# Mutating a minibinder against a DUF3775 protein

The target was a DUF3775 domain-containing protein from Hyphomicrobiales, possibly represented here by a single domain. Its binding site was a mostly helical surface of leucines bordered by aspartates and glutamates.

Target sequence: MLQDHDDDPVREELGSLISELSVDEQIDLVALTWLGRDDGRAADWDDVREQATYAHNRHTADYLCGNPLLDDHLEAGLDAIGLSCSG

Starting minibinder, 93 residues: DKELKELVLKLFKELENGGKSVKEVNKLVDEIVEKLGENSGVSKENIREIKMLLKVLIIFALLFRAFKKSRKSSKTKKKWIRMKKKLLKKVLN

Modelled complex:
């Protein structure tokens, strides 16, 4: 099975996308991931975002790309925020 | 807003087709955000939420391509469909 030379072109694309986001946007993504990972609610958002702001560094893209559950965590975080906004 | 809906649907097609660069996709996102800002009924907070949703949507599209290579689950495809509906609902009210 010939593989793995190109198995990460999409991951490289994802890392490039994340790195091109503003610092503020990168912090939002991390906070969303943490909110979803920890089953947080909309009321937790400000606290989780503050924690993500404190933790922000140059390796945010690598951190997110290394999470095999990134899509699950992001969806859960968006749902948590969307539930508070869906009134 | 017909123009806004067309831009969002164009974004969905570009993401589903794949092959556009990050820069090209981000240009379309910027157009959508600019159009949202021209609508006087949309708050700055709603624009920020929609912008965040757009960025997550792009990430999901890229992850679908990775999962396709590894024999992947229809679960990711269902999430993609849900995300598209959520965005349209937010944008079109």
């Amino acid at each position: 099975m010939l593989q793995d030379h190109d198995d990460d072109p999409v991951r490289e694309e994802l890392g490039s996308l994340i790195s091109e986001l503003s610092v503020d946007e990168q912090i939002d993504l991390v906070a969303l991931t943490w909110l979803g990972r920890d089953d947080g609610r909309a009321a937790d958002w400000d606290d989780v975002r503050e924690q993500a702001t404190y933790a922000h560094n140059r390796h945010t893209a690598d951190y997110l790309c290394g999470n095999p559950l990134l899509d699950d965590h992001l969806e859960a975080g968006l749902d948590a925020i969307g539930l508070s906004c869906s009134g | 807003d017909k123009e806004l809906k067309e831009l969002v649907l164009k974004l969905f097609k570009e993401l589903e087709n794949g092959g556009k660069s990050v820069k090209e996709v981000n240009k379309l996102v910027d157009e959508i955000v600019e159009k949202l800002g021209e609508n006087s009924g949309v708050s700055k907070e709603n624009i920020r939420e929609i912008k965040m949703l757009l960025k997550v949507l792009i990430i999901f599209a890229l992850l679908f391509r990775a999962f396709k290579k590894s024999r992947k689950s229809s679960k990711t495809k269902k999430k993609w469909i849900r995300m598209k509906k959520k965005l349209l609902k937010k944008v079109l009210n």

The binder's helix 3 lay across the leucines, while basic residues on its helix 5 faced target D71, D72, E75 and D79. All structures were computed, and each effect came from comparing predicted interfaces, with nothing measured. Each mutant was made from, and compared with, the best design so far, called the working design. All mutations were in the binder.

## The acidic rim and the loop around target L83

R65Y was predicted to be a worse binder than the starting design. R65, on helix 3, had formed a salt bridge with target E13, which neutral tyrosine cannot do. The mutant could not be placed reliably on the target, so the importance of that charge pair remained an inference. Arginine stayed.

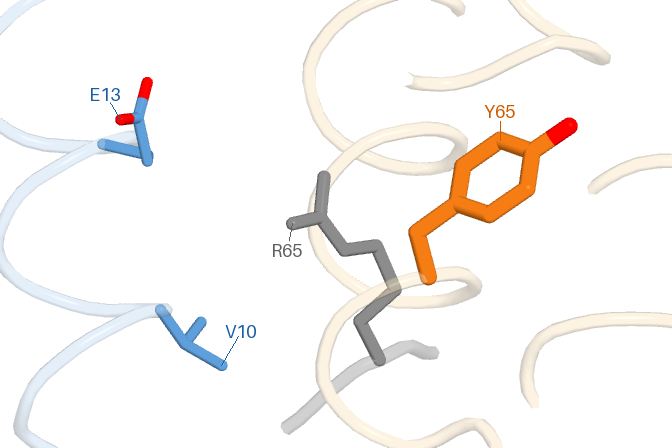
R65Y near target V10 and E13, with the old side chain gray, the new one orange and target residues blue. The close-ups each come from a single predicted structure, whose polar contacts are dashed; the text goes by what most predictions agree on, which may be fewer bonds.

For E49K/L87I, modelled binding was stronger than that of the starting design. E49, on helix 3, had lacked a stable partner, whereas K49 hydrogen-bonded to the backbone of target I81 and rested against target L83. Position 87, on helix 5, had no consistent contact either way, and binder K86 gained one with target S84. Lysine plausibly suited this acidic target better than glutamate, although the mutations were not separated. Both entered the working design.

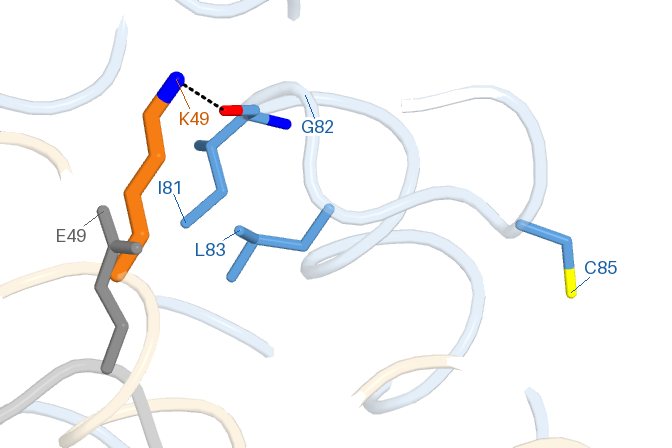
E49K beside target I81, G82, L83 and C85.

Against the working design, K49H lost on predicted affinity. Histidine kept the contact with target L83 but dropped the hydrogen bond to target I81, and several contacts shifted elsewhere. Shorter and mostly uncharged, it may have offered less reach and less attraction to the acidic target. K49 was retained.

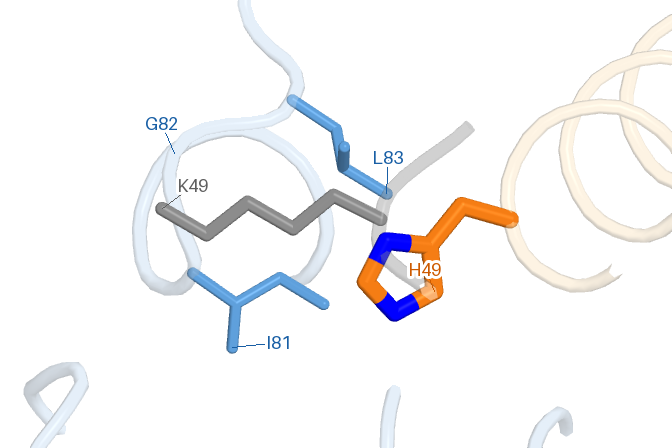
K49H beside target I81, G82 and L83.

K79H/R82K appeared to leave computed affinity lower. On helix 5, K79's salt bridges to target D71 and D72 gave way to hydrogen bonds from histidine to those residues and target E75. R82 had formed a salt bridge with E75, but K82 only grazed it and target C85. Weaker charge pairing was a reasonable explanation, with neither mutation singled out, and both were dropped.

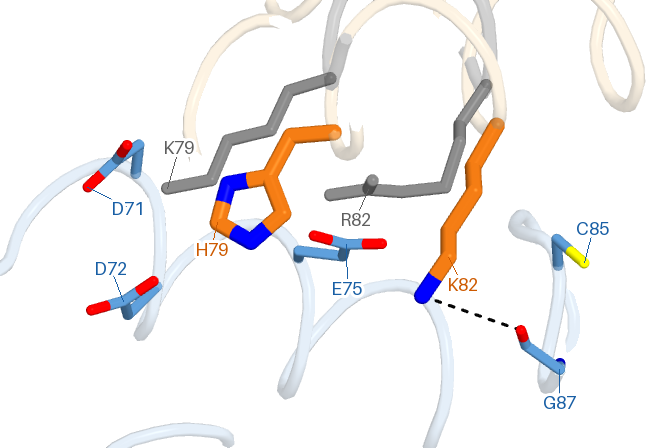
K79H/R82K facing target D71, D72, E75 and C85.

The prediction for L53F/K69D was essentially unaltered binding. On helix 3, phenylalanine lay against target L78 and L83 just as leucine had, while position 69, on helix 4, found no lasting partner. Binder K49 lost its backbone hydrogen bond as other contacts appeared, so that bond did not seem indispensable. The working design was unchanged.

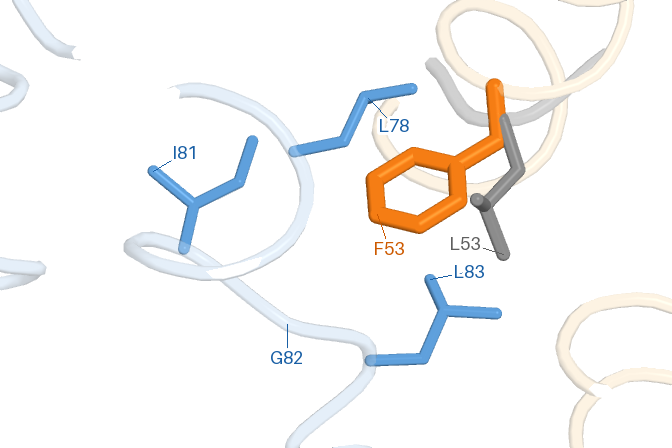
L53F near target L78, I81 and L83.

## The leucine patch and its borders

With F60H/L62K, predicted engagement with the target likely faded. On helix 3, F60 had rested against target D71 and L74, and L62 against target L14 and L17. No dependable binding arrangement emerged for the mutant. Putting polar or charged groups against leucines is generally costly, which could explain the result, but the new contacts were unknown. Neither mutation was kept.

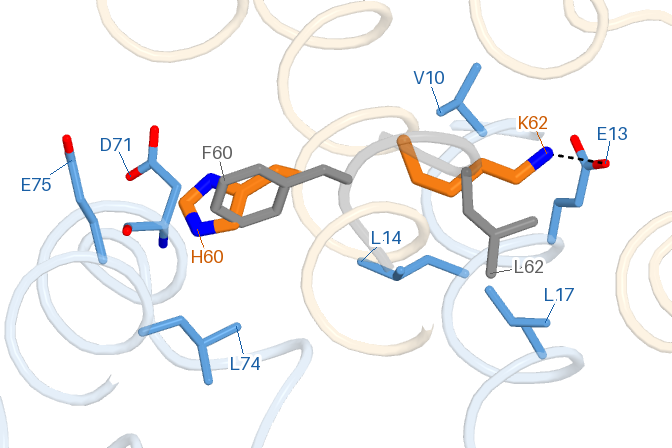
F60H/L62K with target L14, L17, D71 and L74.

L62F/K79R was modelled as a worse binder than the working design. F62 kept target L14 and L17 and also reached target V10 and E13. R79 kept the salt bridges to target D71 and D72 and added target E75. These broader contacts did not explain the loss, and the pair was set aside.

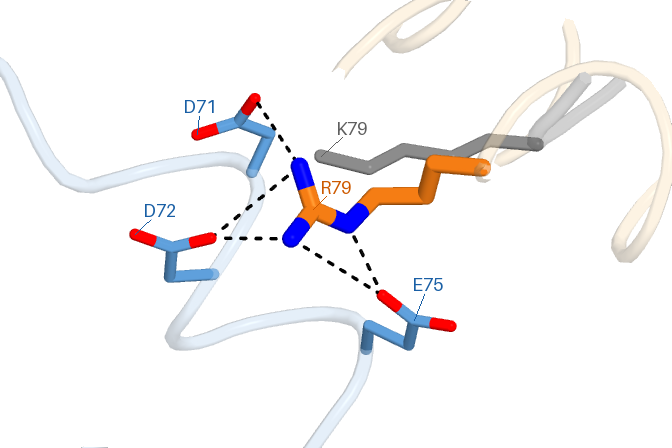
K79R facing target D71, D72 and E75.

For V56I/F67H, predicted binding was far stronger than that of the working design. V56, on helix 3, had sat against target L74 and L78, and isoleucine's extra carbon extended that contact to target L29. In a loop, F67 had lacked a steady partner, and H67 just brushed target D71.

The binder also shifted on the target. Its R48 and K51 gained salt bridges to target D28 and E25, respectively, and its V22 met target E13. Meanwhile K49 lost its backbone hydrogen bond, and M52 left target L32 and W45. Better filling of the leucine patch was plausible, but the gain could not be assigned to one mutation. Both were carried forward.

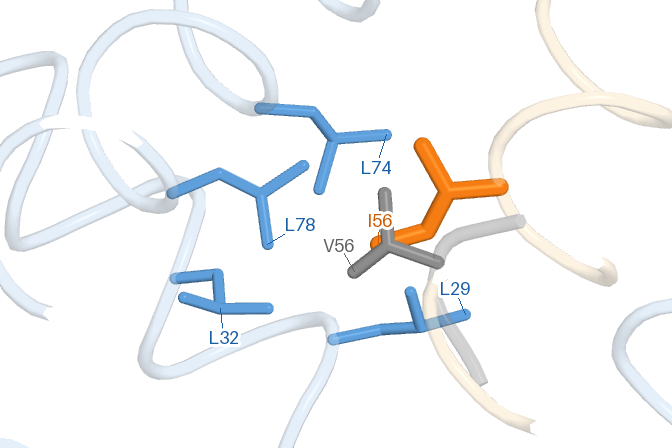
V56I among target L29, L32, L74 and L78.

Against this new working design, K75R/K86Y lost heavily on predicted affinity. On helix 5, K75 had formed a salt bridge with target D72, which R75 did not maintain. K86 had paired with target D79, whereas Y86 hydrogen-bonded to the backbone of target G82 and L83 and lay along target L83 to C85. Binder I56 also lost target L29. The new loop contacts apparently did not make up for these losses, and both lysines stayed.

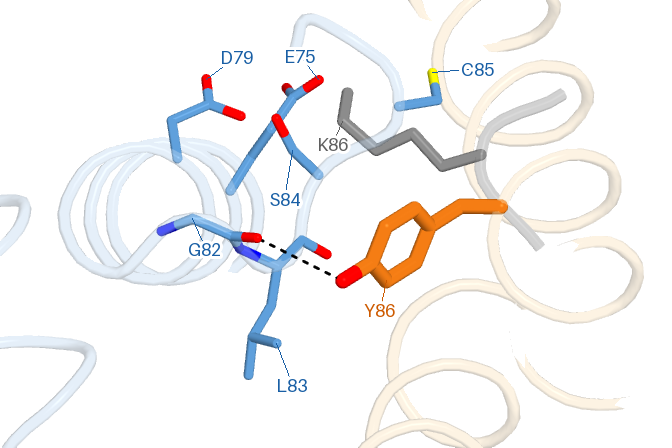
K86Y near target D79 and the stretch from G82 to C85.

L62F/R82K seemed to leave computed affinity much lower. F62 kept target E13 but exchanged target L14 for L17, while K82 kept the salt bridge to target E75 and added target D79. Elsewhere, binder K51 lost its bridge to target E25, and binder L63 lost target L70. Each mutation had now appeared in two unfavorable pairs, though never alone. Neither was adopted.

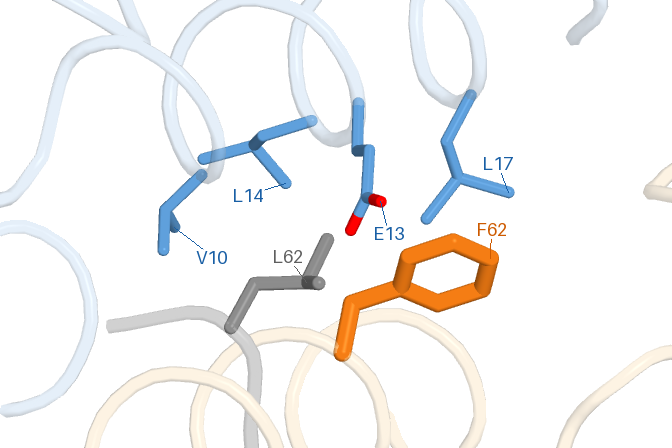
L62F beside target V10, E13, L14 and L17.

The prediction for I56S/A66V was severely impaired binding. Serine still touched target L74 and L78 but no longer reached target L29, and binder R48 lost its salt bridge to target D28. At the end of helix 3, valine met target V10 as alanine had. A small polar side chain among leucines was the likelier cause, though not isolated. The pair was discarded.

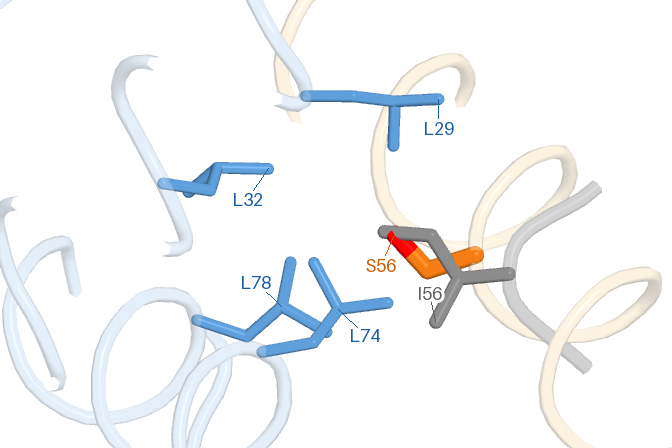
I56S among target L29, L32, L74 and L78.

## The edges of the site and the face of helix 3

With G18S, modelled engagement likely remained steady. Neither glycine nor serine at this loop position held a consistent contact with the target, so the added hydroxyl had little apparent role in the interface. G18 stayed.

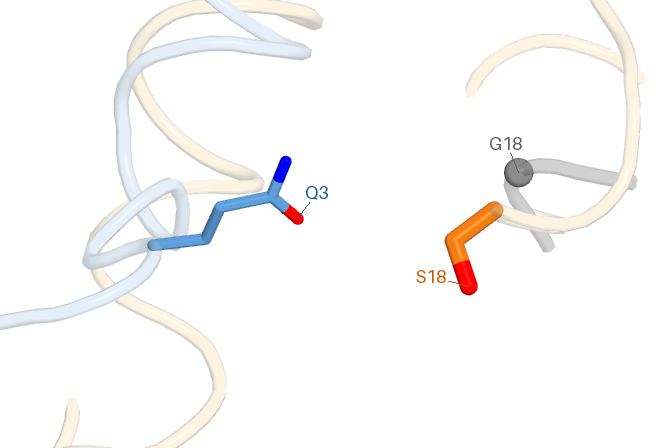
G18S shown with target Q3.

A66I was predicted to be about as good a binder as the working design. Isoleucine kept alanine's contact with target V10 and added target R11. This edge evidently had room for a branched side chain without rewarding it, which further suggested that I56S had caused the loss when paired with A66V. Alanine was retained.

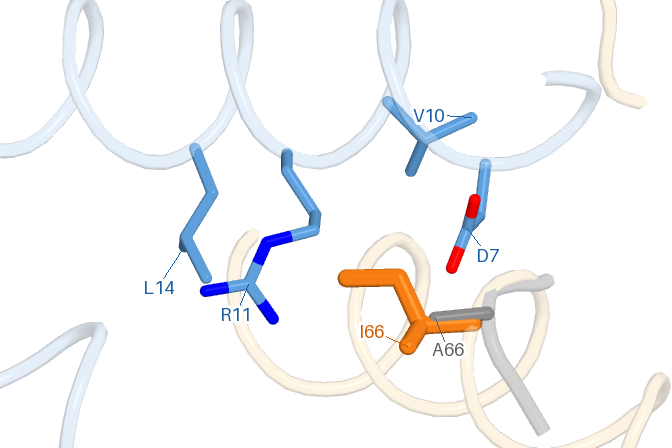
A66I near target D7, V10, R11 and L14.

For K49F/F60L, computed binding was far weaker than that of the working design. K49 had only skimmed target C85, and F49 only skimmed target I81. F60 had spanned target D71, L74 and E75, but leucine reached just D71. Binder M52 also lost target E25 and L29. Losing a positive charge, a broad aromatic surface or both could have been responsible. Neither mutation was kept.

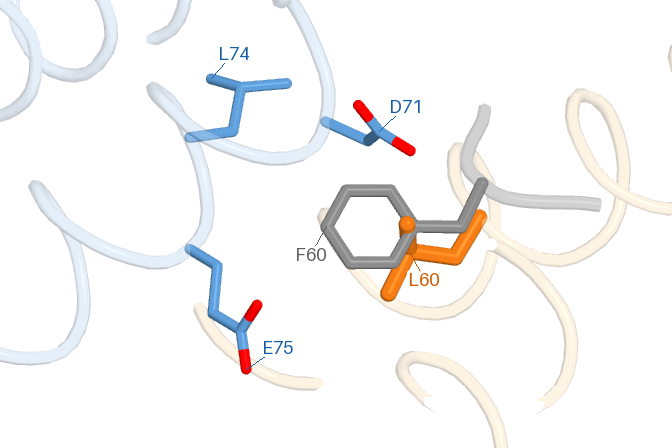
F60L beside target D71, L74 and E75.

Against the working design, G18A/R82S lost on predicted affinity. Position 18 again made no stable contact. Short, neutral S82 hardly reached target E75, with which arginine had formed a salt bridge. Since G18S had been neutral, the missing bridge was the more probable cause, although alanine was not tested alone. Both were dropped.

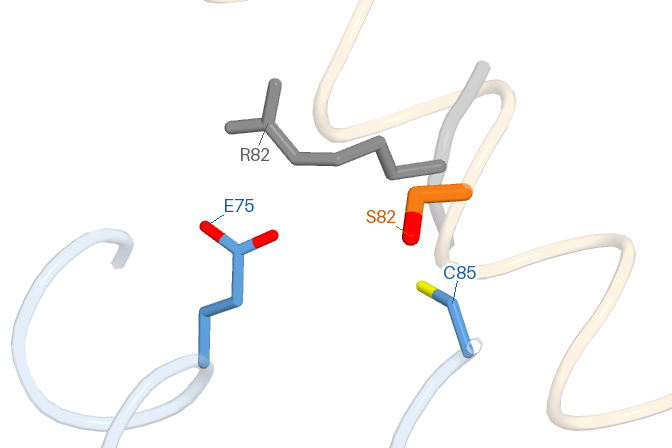
R82S near target E75 and C85.

K55I appeared to leave modelled affinity higher. Both side chains at this helix 3 position lay against target L21, but isoleucine offered a branched hydrocarbon surface without bringing a charge near the leucine. That was an inferred advantage, because the contacts alone did not explain the gain. Indeed, binder F60 lost target L74 and E75, and binder L63 lost target L14. K55I joined the working design.

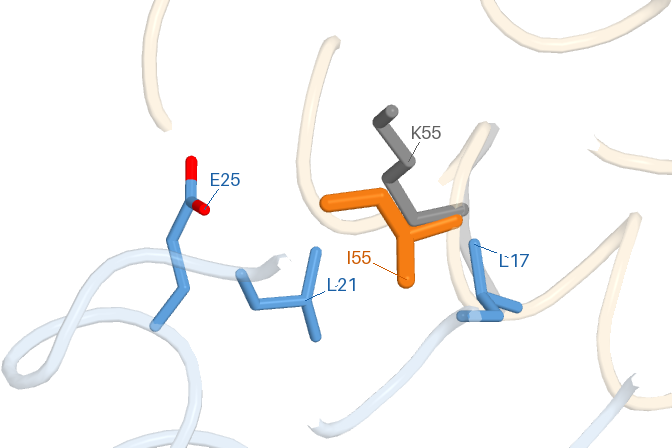
K55I beside target L17, L21 and E25.

## Peripheral contacts on helices 2, 3 and 5

The prediction for V22A/K89R was impaired binding. On helix 2, alanine preserved valine's contacts with target E13 and L17 and added a backbone hydrogen bond to E13, though it offered less nonpolar surface. On helix 5, K89 had rested on target C85, whereas R89 found no regular partner. Either change could have mattered, and the pair was not adopted.

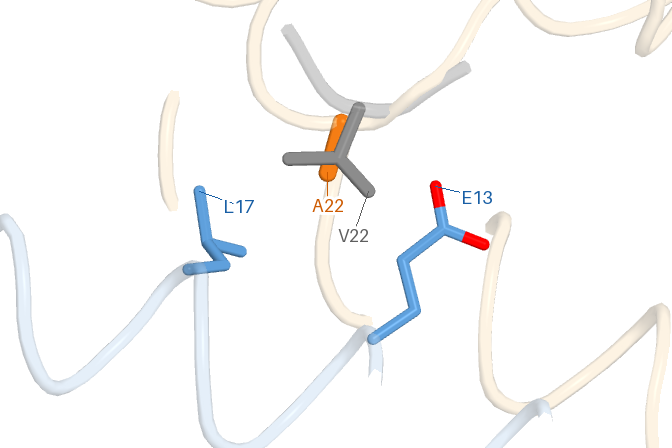
V22A beside target E13 and L17.

With R48K/F60I, predicted engagement likely faded. R48, on helix 3, had formed a salt bridge with target D28, while lysine paired with target D24 instead. Isoleucine at 60 scarcely met target D71, against which phenylalanine had rested. Every replacement of F60 had accompanied a loss, but always alongside another mutation. R48 and F60 stayed.

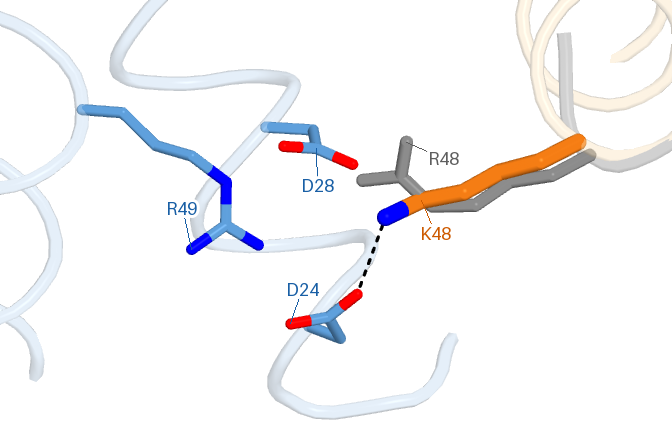
R48K near target D24, D28 and R49.

K89R alone was modelled as about as good a binder as the working design. Arginine traded lysine's contact with target C85 for glancing ones with target S84 and S86. This tolerance pointed to V22A as the source of the earlier paired loss, perhaps through reduced coverage of target L17. K89 was retained.

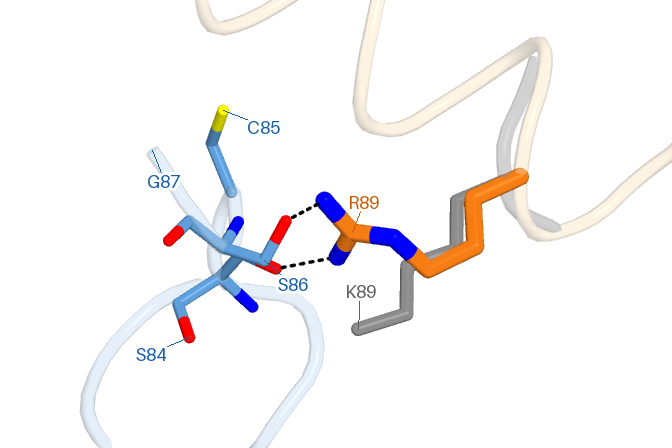
K89R near target S84, C85, S86 and G87.

## What the predictions favored at this site

The best design carried E49K, K55I, V56I, F67H and L87I. It was predicted to bind far better than the start, with a confidently modelled interface.

Final sequence: DKELKELVLKLFKELENGGKSVKEVNKLVDEIVEKLGENSGVSKENIRKIKMLLIILIIFALLFRAHKKSRKSSKTKKKWIRMKKKILKKVLN

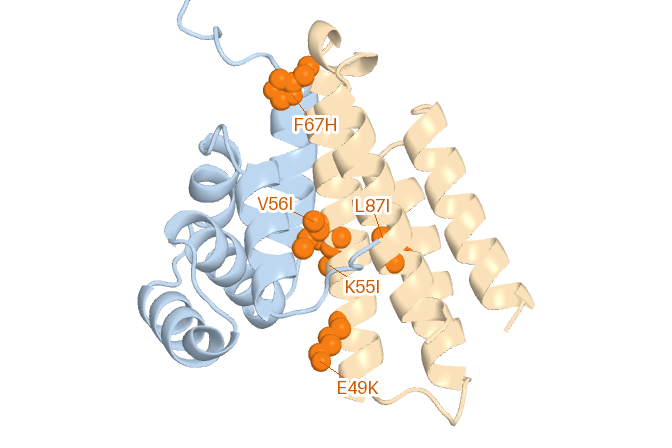
The final complex, with the target pale blue, the binder pale orange and side chains that differ from the start as orange spheres.

The predictions favored a nonpolar, largely aliphatic face on helix 3. Binder I55 covered target L21, and I56 lay among target L29, L74 and L78. Binder M52, L53, I58, I59, L62 and L63 filled out the patch, with valine preferred over alanine at 22 beside target L17. Phenylalanine at 60 and isoleucine at 56 looked worth keeping, although the evidence came from paired mutations.

Around that face, the predictions favored long, positive side chains. Binder R48 paired with target D28, K51 with target E25, R65 with target E13, K79 with target D71 and D72, R82 with target E75, and K86 with target D79. Lysine was also preferred over histidine at binder position 49. Binder positions 18, 66 and 89 tolerated G18S, A66I and K89R without benefit.

The changes to avoid, on these predictions, were polar residues at binder positions 56, 60 and 62, phenylalanine at 62, and neutral replacements for the basic residues facing the acidic rim. Even swaps between lysine and arginine at that rim appeared only in unfavorable pairs, and extra contacts alone were no assurance of stronger predicted binding.